# Reading a nanobody interface, swap by swap

The target is a polymorphic toxin type 47 domain-containing protein from Acinetobacter, possibly just one domain of it.

Target sequence: MSAITGVKAKQISGNASKNEITQNGYSFKKGIDLDLRGKNYSNKDALNIAFEKTGVPKNEFTVTKWAVDQNGKSFPAEYRVLSGSNRGAEVSVDLGHTSNGTPGAPHVGWQTPGKKNTVGHIFLDNVNVNRSKSKD

Starting nanobody (VHH): QVQLVESGGGLVQPGRSLRLSCAASGYNLDYAFTAWYRQAPGKQRELVASISMDGSTKYADSVKGRFTISRDNGKNTVYLQMNSLKPEDTAVYYCNVVSRDYWGQGTQVTVSS

Predicted starting complex, target first:
């Protein structure tokens, strides 16, 4: 059991889990990405943080994709702002990717609005739905 | 430079109350996803309570109904009201800005006769 001192107000990156995040050549974006694996946060917690990261009020987003979990229950898997000054903001739930340069670990992705957007990832031990495999 | 400073800890008898404060400088806690964690000697740090961007709160089962997290956007401060304290609540309590993974230095809470 490691000693956890908690004495810093600085970001503490999750080094123990790097292989899944970086195995496809993806580089963890320090200060943008967030590694919540092993910290007992739910998918809902990560979604709430993702909306915060976009800087856009959640009520401006429209659910644009639904997916089913392993029990057949439907959940939102992608949210987008479709109009207005915050158009292009996005939040998504992904199991992880296999393409070169993409993160391989489960995550909630987020994207700020506009052409000069910021894209980030919140890594989790698991996600309950996968946007890229939306059912039905 | 971001600094989170916890205060309000101390030694109290079982059944009493404490209010912890987490004051931030260099970062705006308004609408920030913020959490209180605690760590007892020899144990892993555990989530106690969190408050999300929209004000929704979440609590560990062991503190539900006794602890209340709140945010004062005007004072850049997040609070943990801790009622009906038990010896099992003895720990160092830490404030965390979850989205940025910022941590304070902690404040000791000891519940003992």
């Amino acid at each position: 059991m490691s000693a956890i001192t908690g004495v810093k107000a600085k970001q503490i990156s999750g080094n123990a889990s790097k292989n899944e995040i970086t195995q496809n050549g993806y580089s963890f974006k320090k200060g943008i990405d967030l590694d919540l694996r092993g910290k007992n946060y739910s998918n809902k917690d990560a979604l709430n943080i993702a909306f915060e990261k976009t800087g856009v009020p959640k009520n401006e987003f429209t659910v644009t994709k639904w997916a089913v979990d392993q029990n057949g229950k439907s959940f939102p898997a992608e949210y987008r702002v479709l109009s207005g000054s915050n158009r292009g903001a996005e939040v998504s739930v992904d199991l992880g990717h296999t393409s070169n340069g993409t993160p391989g670990a489960p995550h909630v992705g987020w994207q700020t609005p506009g052409k000069k957007n910021t894209v980030g990832h919140i890594f989790l031990d698991n996600v309950n739905v996968n946007r890229s495999k939306s059912k039905d | 430079q971001v600094q989170l400073v916890e205060s309000g800890g101390g030694l109290v008898q079982p059944g009493r109350s404490l209010r912890l404060s987490c004051a931030a400088s260099g970062y705006n806690l308004d609408y920030a996803f913020t959490a209180w964690y605690r760590q007892a000697p020899g144990k892993q740090r555990e989530l106690v309570a969190s408050i999300s961007m929209d004000g929704s709160t979440k609590y560990a089962d062991s503190v539900k109904g006794r602890f209340t997290i709140s945010r004062d956007n005007g004072k850049n401060t997040v609070y943990l009201q801790m009622n009906s304290l038990k010896p099992e609540d003895t720990a160092v309590y830490y404030c965390n800005v979850v989205s940025r993974d910022y941590w304070g230095q902690g404040t000791q809470v000891t519940v003992s006769s």

Numbering runs sequentially along each chain, rather than by an antibody scheme. The target site combines loop residues L34, L36, K39, N40, Y41 and S42 with helical residues D45, N48, I49, F51, E52, K53 and K58. Every structure here, and every verdict on whether binding rises, falls or holds, is computed rather than measured.

Each step alters the running best, initially the starting design. All swaps are in the binder, whose three binding loops are CDR1, CDR2 and CDR3.

## CDR1 and CDR3

Step 1 is Y27->V, replacing a CDR1 tyrosine that grazes target E52. Does binding drop?

Prediction: Yes, it drops. The variant has no reliable pose. So faint a contact explains little, though the ring may support the loop's shape.

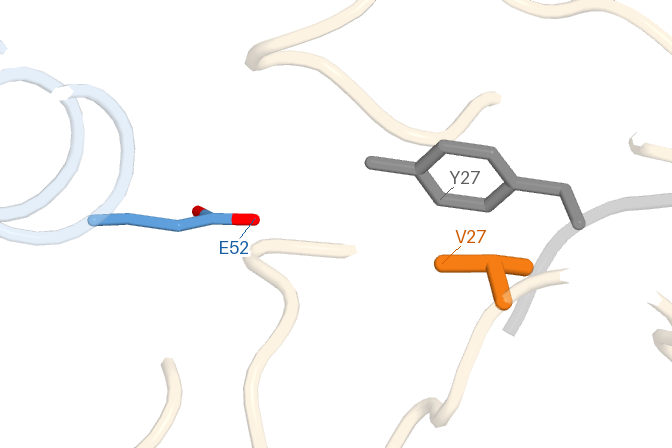
Y27->V beside target E52, with the old side chain gray, the new one orange and the target blue. Only one of the repeated predictions is pictured each time, with dashes for its possible hydrogen bonds; only those that persist from model to model count as bonds in the text.

Step 2 is V98->L + R100->H + Y102->D, all in CDR3. V98 rests against target Y41 and I49, R100 sits near the like-charged target K53, and Y102 has no lasting contact. Could this weaken the interaction?

Prediction: Yes, it likely does. The binder's placement becomes uncertain. Leucine may crowd valine's space, but no swap is tested alone.

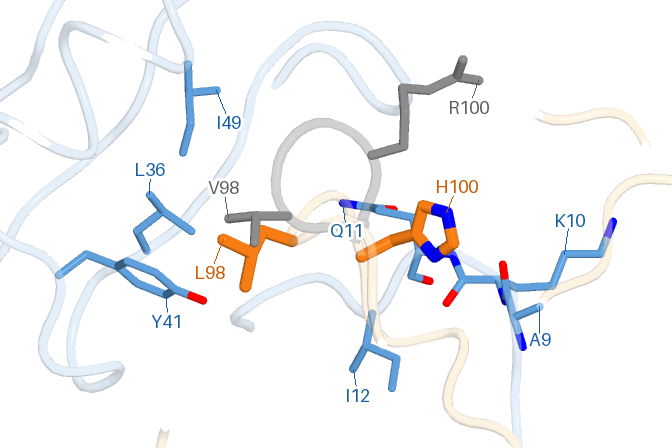
V98->L + R100->H overlaid on the earlier pose, near target L36, Y41 and I49.

Step 3 is D101->R + Y102->D. In CDR3, D101 forms a salt bridge with target K39, while Y102 lacks a steady partner. Is this the better binder?

Prediction: No, worse. No convincing complex emerges. Arginine would put a positive charge beside the lysine, plausibly turning attraction into repulsion, though Y102->D may contribute.

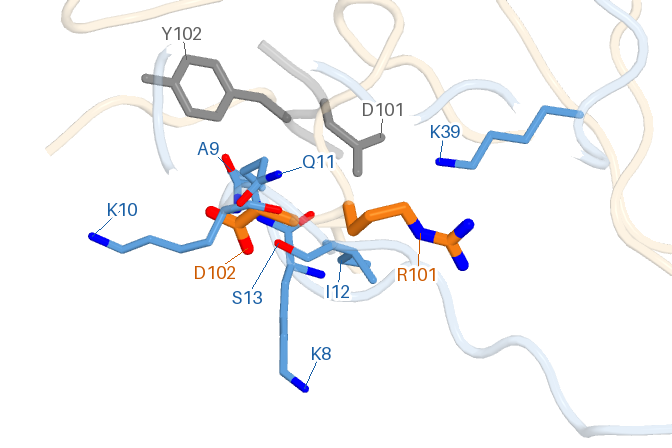
D101->R + Y102->D overlaid on the earlier pose, near target K39 and K8 through S13.

Step 4 is F33->V. This CDR1 ring lies against target D45, N48 and I49, and its backbone hydrogen-bonds to target E52. Would binding be unaffected?

Prediction: No, it would drop. The pose is unresolved. Valine is hydrophobic too, but probably too short to cover the same stretch of helix.

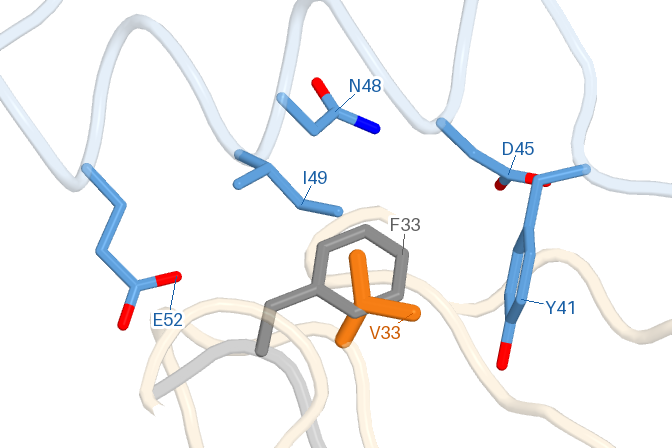
F33->V with target Y41, D45, N48, I49 and E52.

Step 5 is Y31->L + S99->G. Y31 in CDR1 brushes target E52. S99 in CDR3 hydrogen-bonds to E52 and, through its backbone, to target K53. Better, worse or tie?

Prediction: Worse. No dependable pose is found. Glycine offers no side chain and may loosen CDR3, although its effect cannot be separated from the leucine's.

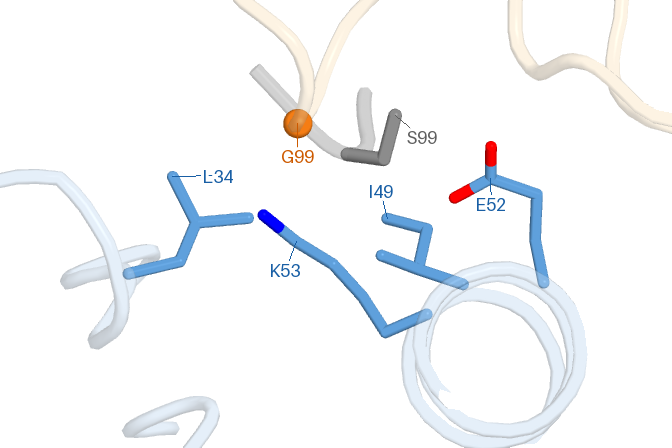
S99->G with target L34, I49, E52 and K53.

## CDR2 and CDR3

Step 6 is M53->L + K58->N + V98->E. In CDR2, M53 leans on target E52 and binder K58 pairs with target D45. V98 touches target Y41 and I49. Does binding fall?

Prediction: Yes, it falls. The contacts cannot be assigned. Losing a salt bridge and pushing a charge against hydrophobic residues could each be costly.

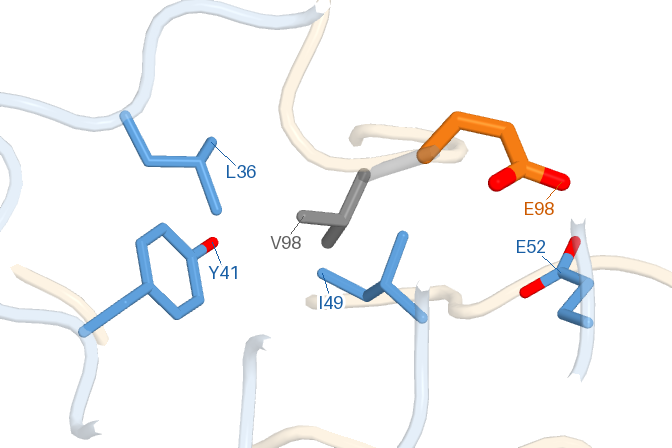
V98->E overlaid on the earlier pose, near target L36, Y41, I49 and E52.

Step 7 is S52->A + S99->H + Y102->H. S52 in CDR2 touches target N48, S99 bonds to target E52 and K53, and Y102 has no regular contact. Could this loosen the binder's hold?

Prediction: Yes, it likely does. The complex is poorly defined. Histidine may be too bulky at 99, but the other swaps remain suspects.

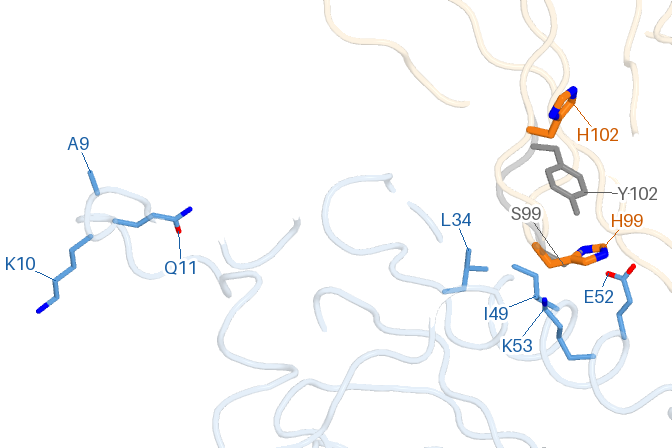
S99->H + Y102->H with target A9, K10, Q11, L34, I49, E52 and K53.

Step 8 is S99->A, removing the hydroxyl from the serine that bonds to target E52 and K53. Is this variant the stronger binder?

Prediction: Yes, by a wide margin, and it becomes the running best. The pose shifts, and A99 nestles against E52 and K53, keeping the backbone bond to K53. A methyl group probably suits the nonpolar stems of these charged residues better than a hydroxyl does. A hydrogen bond is not automatically worth keeping.

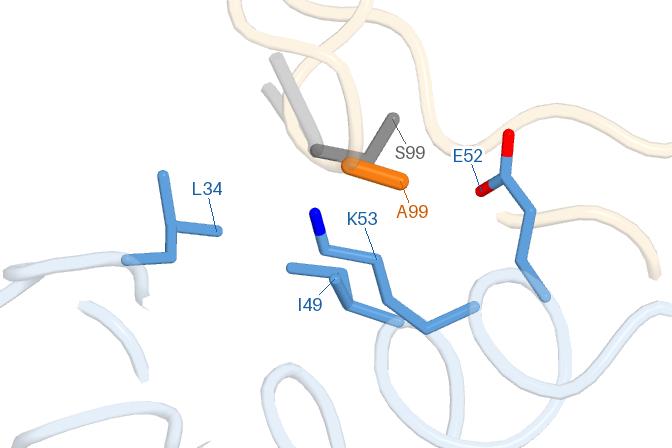
S99->A with target L34, I49, E52 and K53.

## Across the helical face

Step 9 is F33->K + S56->Q + A99->W. F33 now covers target Y41, D45 and I49, S56 in CDR2 skims target K44, and A99 meets target E52 and K53. Would binding stay the same?

Prediction: No, it would drop sharply. No clear pose survives. Lysine lacks the ring's flat surface, and tryptophan may overfill alanine's space.

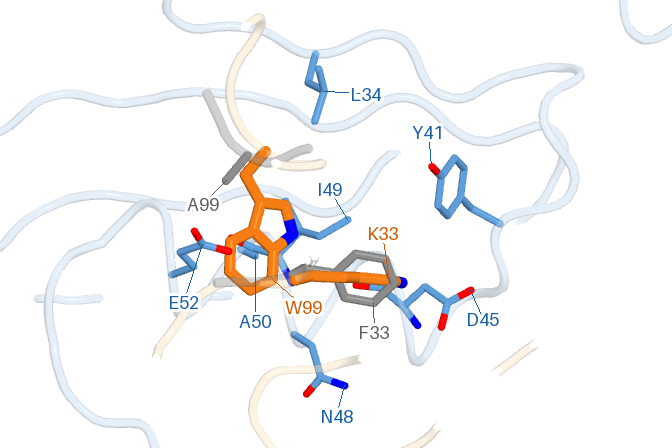
A99->W + F33->K overlaid on the earlier pose, near target L34, Y41, D45, I49 and E52.

Step 10 is F33->L + N96->F. F33 spans target Y41, D45 and I49, while N96 in CDR3 only just reaches Y41. Win, loss or tie?

Prediction: A heavy loss. The binder finds no settled position. Leucine may be a poor substitute for an aromatic ring, or the added bulk at 96 may intrude.

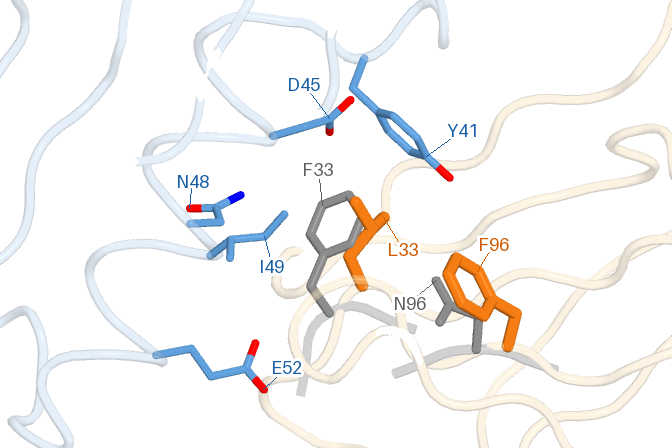
F33->L + N96->F with target Y41, D45, N48, I49 and E52.

Step 11 is F33->K + S52->T + S56->K. F33 has the same partners, while S52 and S56 lightly touch target N48 and K44, respectively. Does binding decline?

Prediction: Yes, steeply. The pose is again uncertain. Losing F33 is the likeliest cause, given step 4, though lysine at 56 might also repel K44.

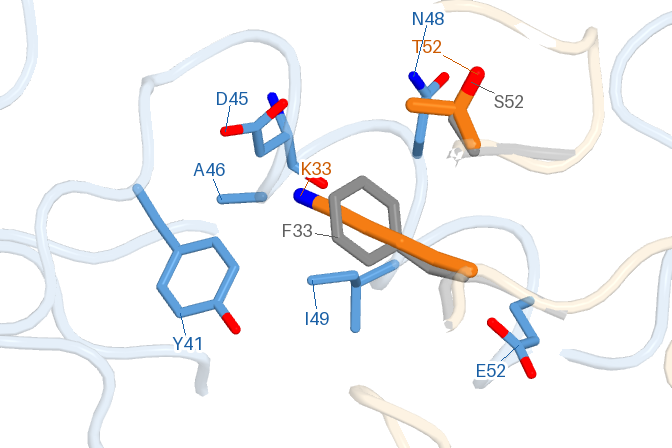
F33->K + S52->T overlaid on the earlier pose, near target Y41, D45, N48, I49 and E52.

## CDR1 and target E52

Step 12 is Y27->G + Y31->A. In the running best, Y27 hydrogen-bonds to target E52, which Y31 merely grazes. Could this weaken binding?

Prediction: Yes, likely by a lot. No trustworthy arrangement appears. Glycine cannot supply the tyrosine's bond and may destabilize the loop, consistent with step 1.

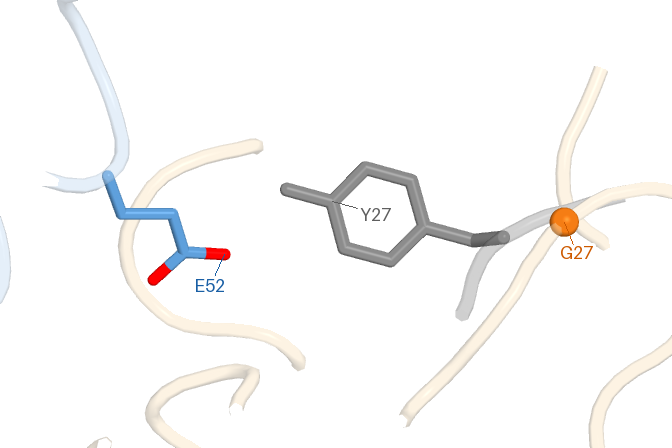
Y27->G overlaid on the earlier pose, near target E52.

Step 13 is Y31->T + A32->S. Both CDR1 residues make only slight contact with target E52. Is this variant an improvement?

Prediction: Yes, and both swaps join the running best. T31 still only brushes E52, but S32 hydrogen-bonds to it. A small hydroxyl donor suits a carboxylate and may explain the gain, though neither swap is isolated.

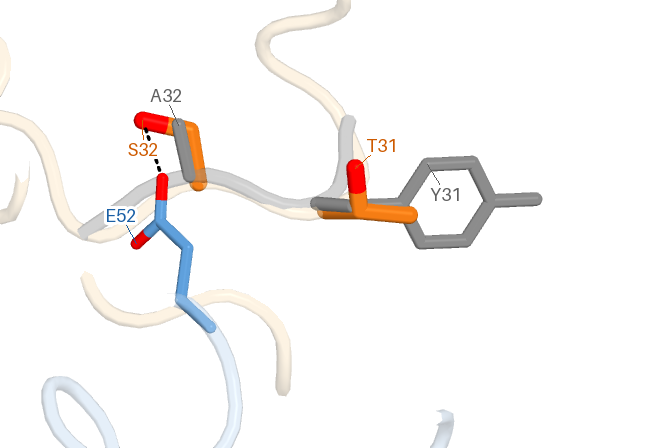
A32->S + Y31->T beside target E52.

## The middle of the site and its rim

Step 14 is S32->R + F33->G + A99->V. S32 bonds to target E52, F33 lies across target Y41, D45 and I49, and A99 abuts target E52 and K53. Would binding be unchanged?

Prediction: No, it would plunge. The binder cannot be placed reliably. Glycine presumably leaves a hollow, while arginine and valine may crowd spots that suit small residues.

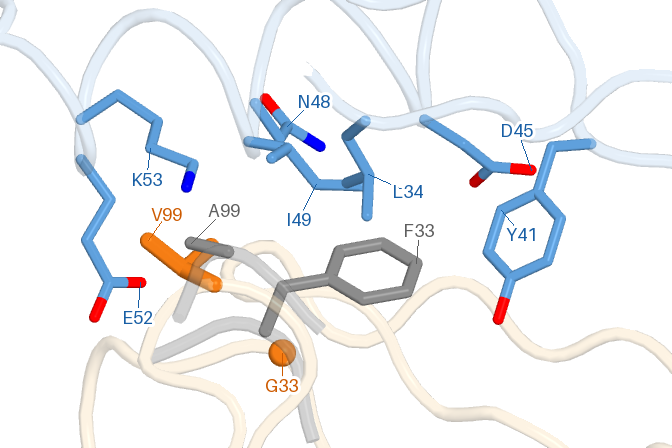
A99->V + F33->G with target L34, Y41, D45, N48, I49, E52 and K53.

Step 15 is V98->K. This valine now sits against target L36, Y41 and I49. Better, worse or level?

Prediction: Far worse. No credible pose remains. A long, charged side chain probably fits this hydrophobic patch poorly, as glutamate may have in step 6.

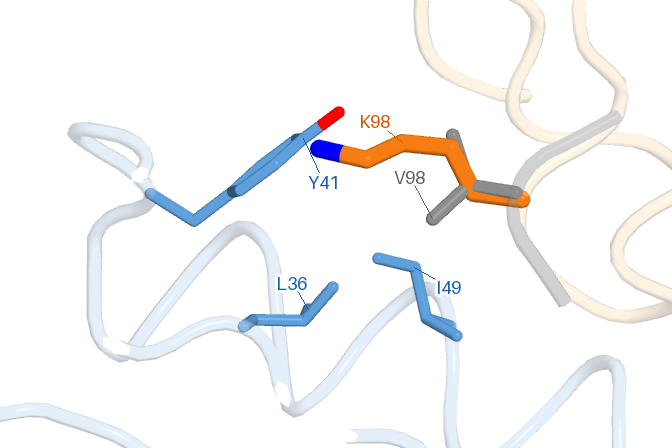
V98->K overlaid on the earlier pose, near target L36, Y41 and I49.

Step 16 is M53->Q + D54->Y + R100->F. In CDR2, M53 now touches target N48, and D54 has no steady partner. R100 presses against target K53, another positive residue. Does binding drop?

Prediction: No, it climbs, and all three swaps are kept. Q53 packs against target N48 and hydrogen-bonds to its backbone. Y54 lies against target N48 and K58, bonding to the latter's backbone. F100 rests on target E52 and K53. Broader coverage and relief from charge repulsion probably help, but the credit cannot be divided.

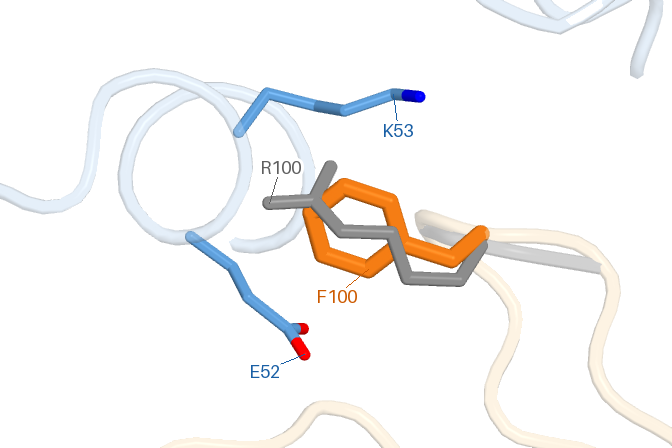
R100->F near target E52 and K53, with the old binder overlaid on the variant's pose.

## What this target wants

The overall best comes from step 16 and carries Y31->T + A32->S + M53->Q + D54->Y + S99->A + R100->F. It is predicted to bind far better than the starting design, with a confidently modelled interface.

Final sequence: QVQLVESGGGLVQPGRSLRLSCAASGYNLDTSFTAWYRQAPGKQRELVASISQYGSTKYADSVKGRFTISRDNGKNTVYLQMNSLKPEDTAVYYCNVVAFDYWGQGTQVTVSS

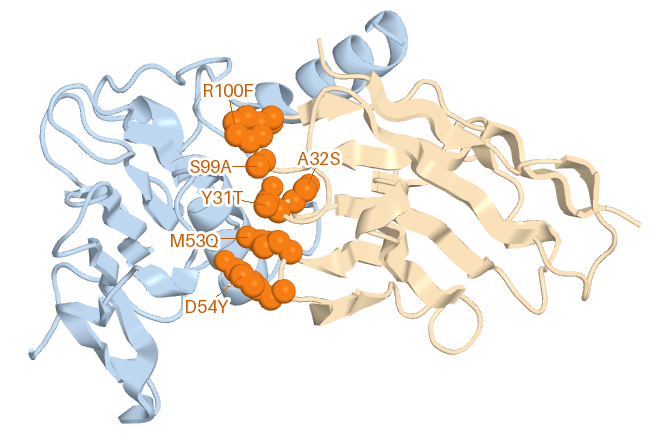
The final complex, target pale blue and binder pale orange, with side chains that differ from the start as orange spheres.

The predictions favor a hydrophobic center. Binder F33 spreads its ring across target Y41, D45 and I49, compact V98 meets target L36, Y41 and I49, and small A99 fits against target E52 and K53. The binder's framework residues Y37 and L47 also contact target Y41, though neither is varied here.

Around that center, they favor hydrogen-bond donors for target E52, supplied by binder Y27 and S32, and a positive binder K58 opposite target D45. Polar Q53 and aromatic Y54 and F100 are favored as a group at the binder's rim.

They argue against shrinking binder Y27 or F33 and against lysine at 98. More tentatively, since the evidence comes from combined swaps, they disfavor glycine or anything bulkier than alanine at 99, and positive charges facing the target's lysines.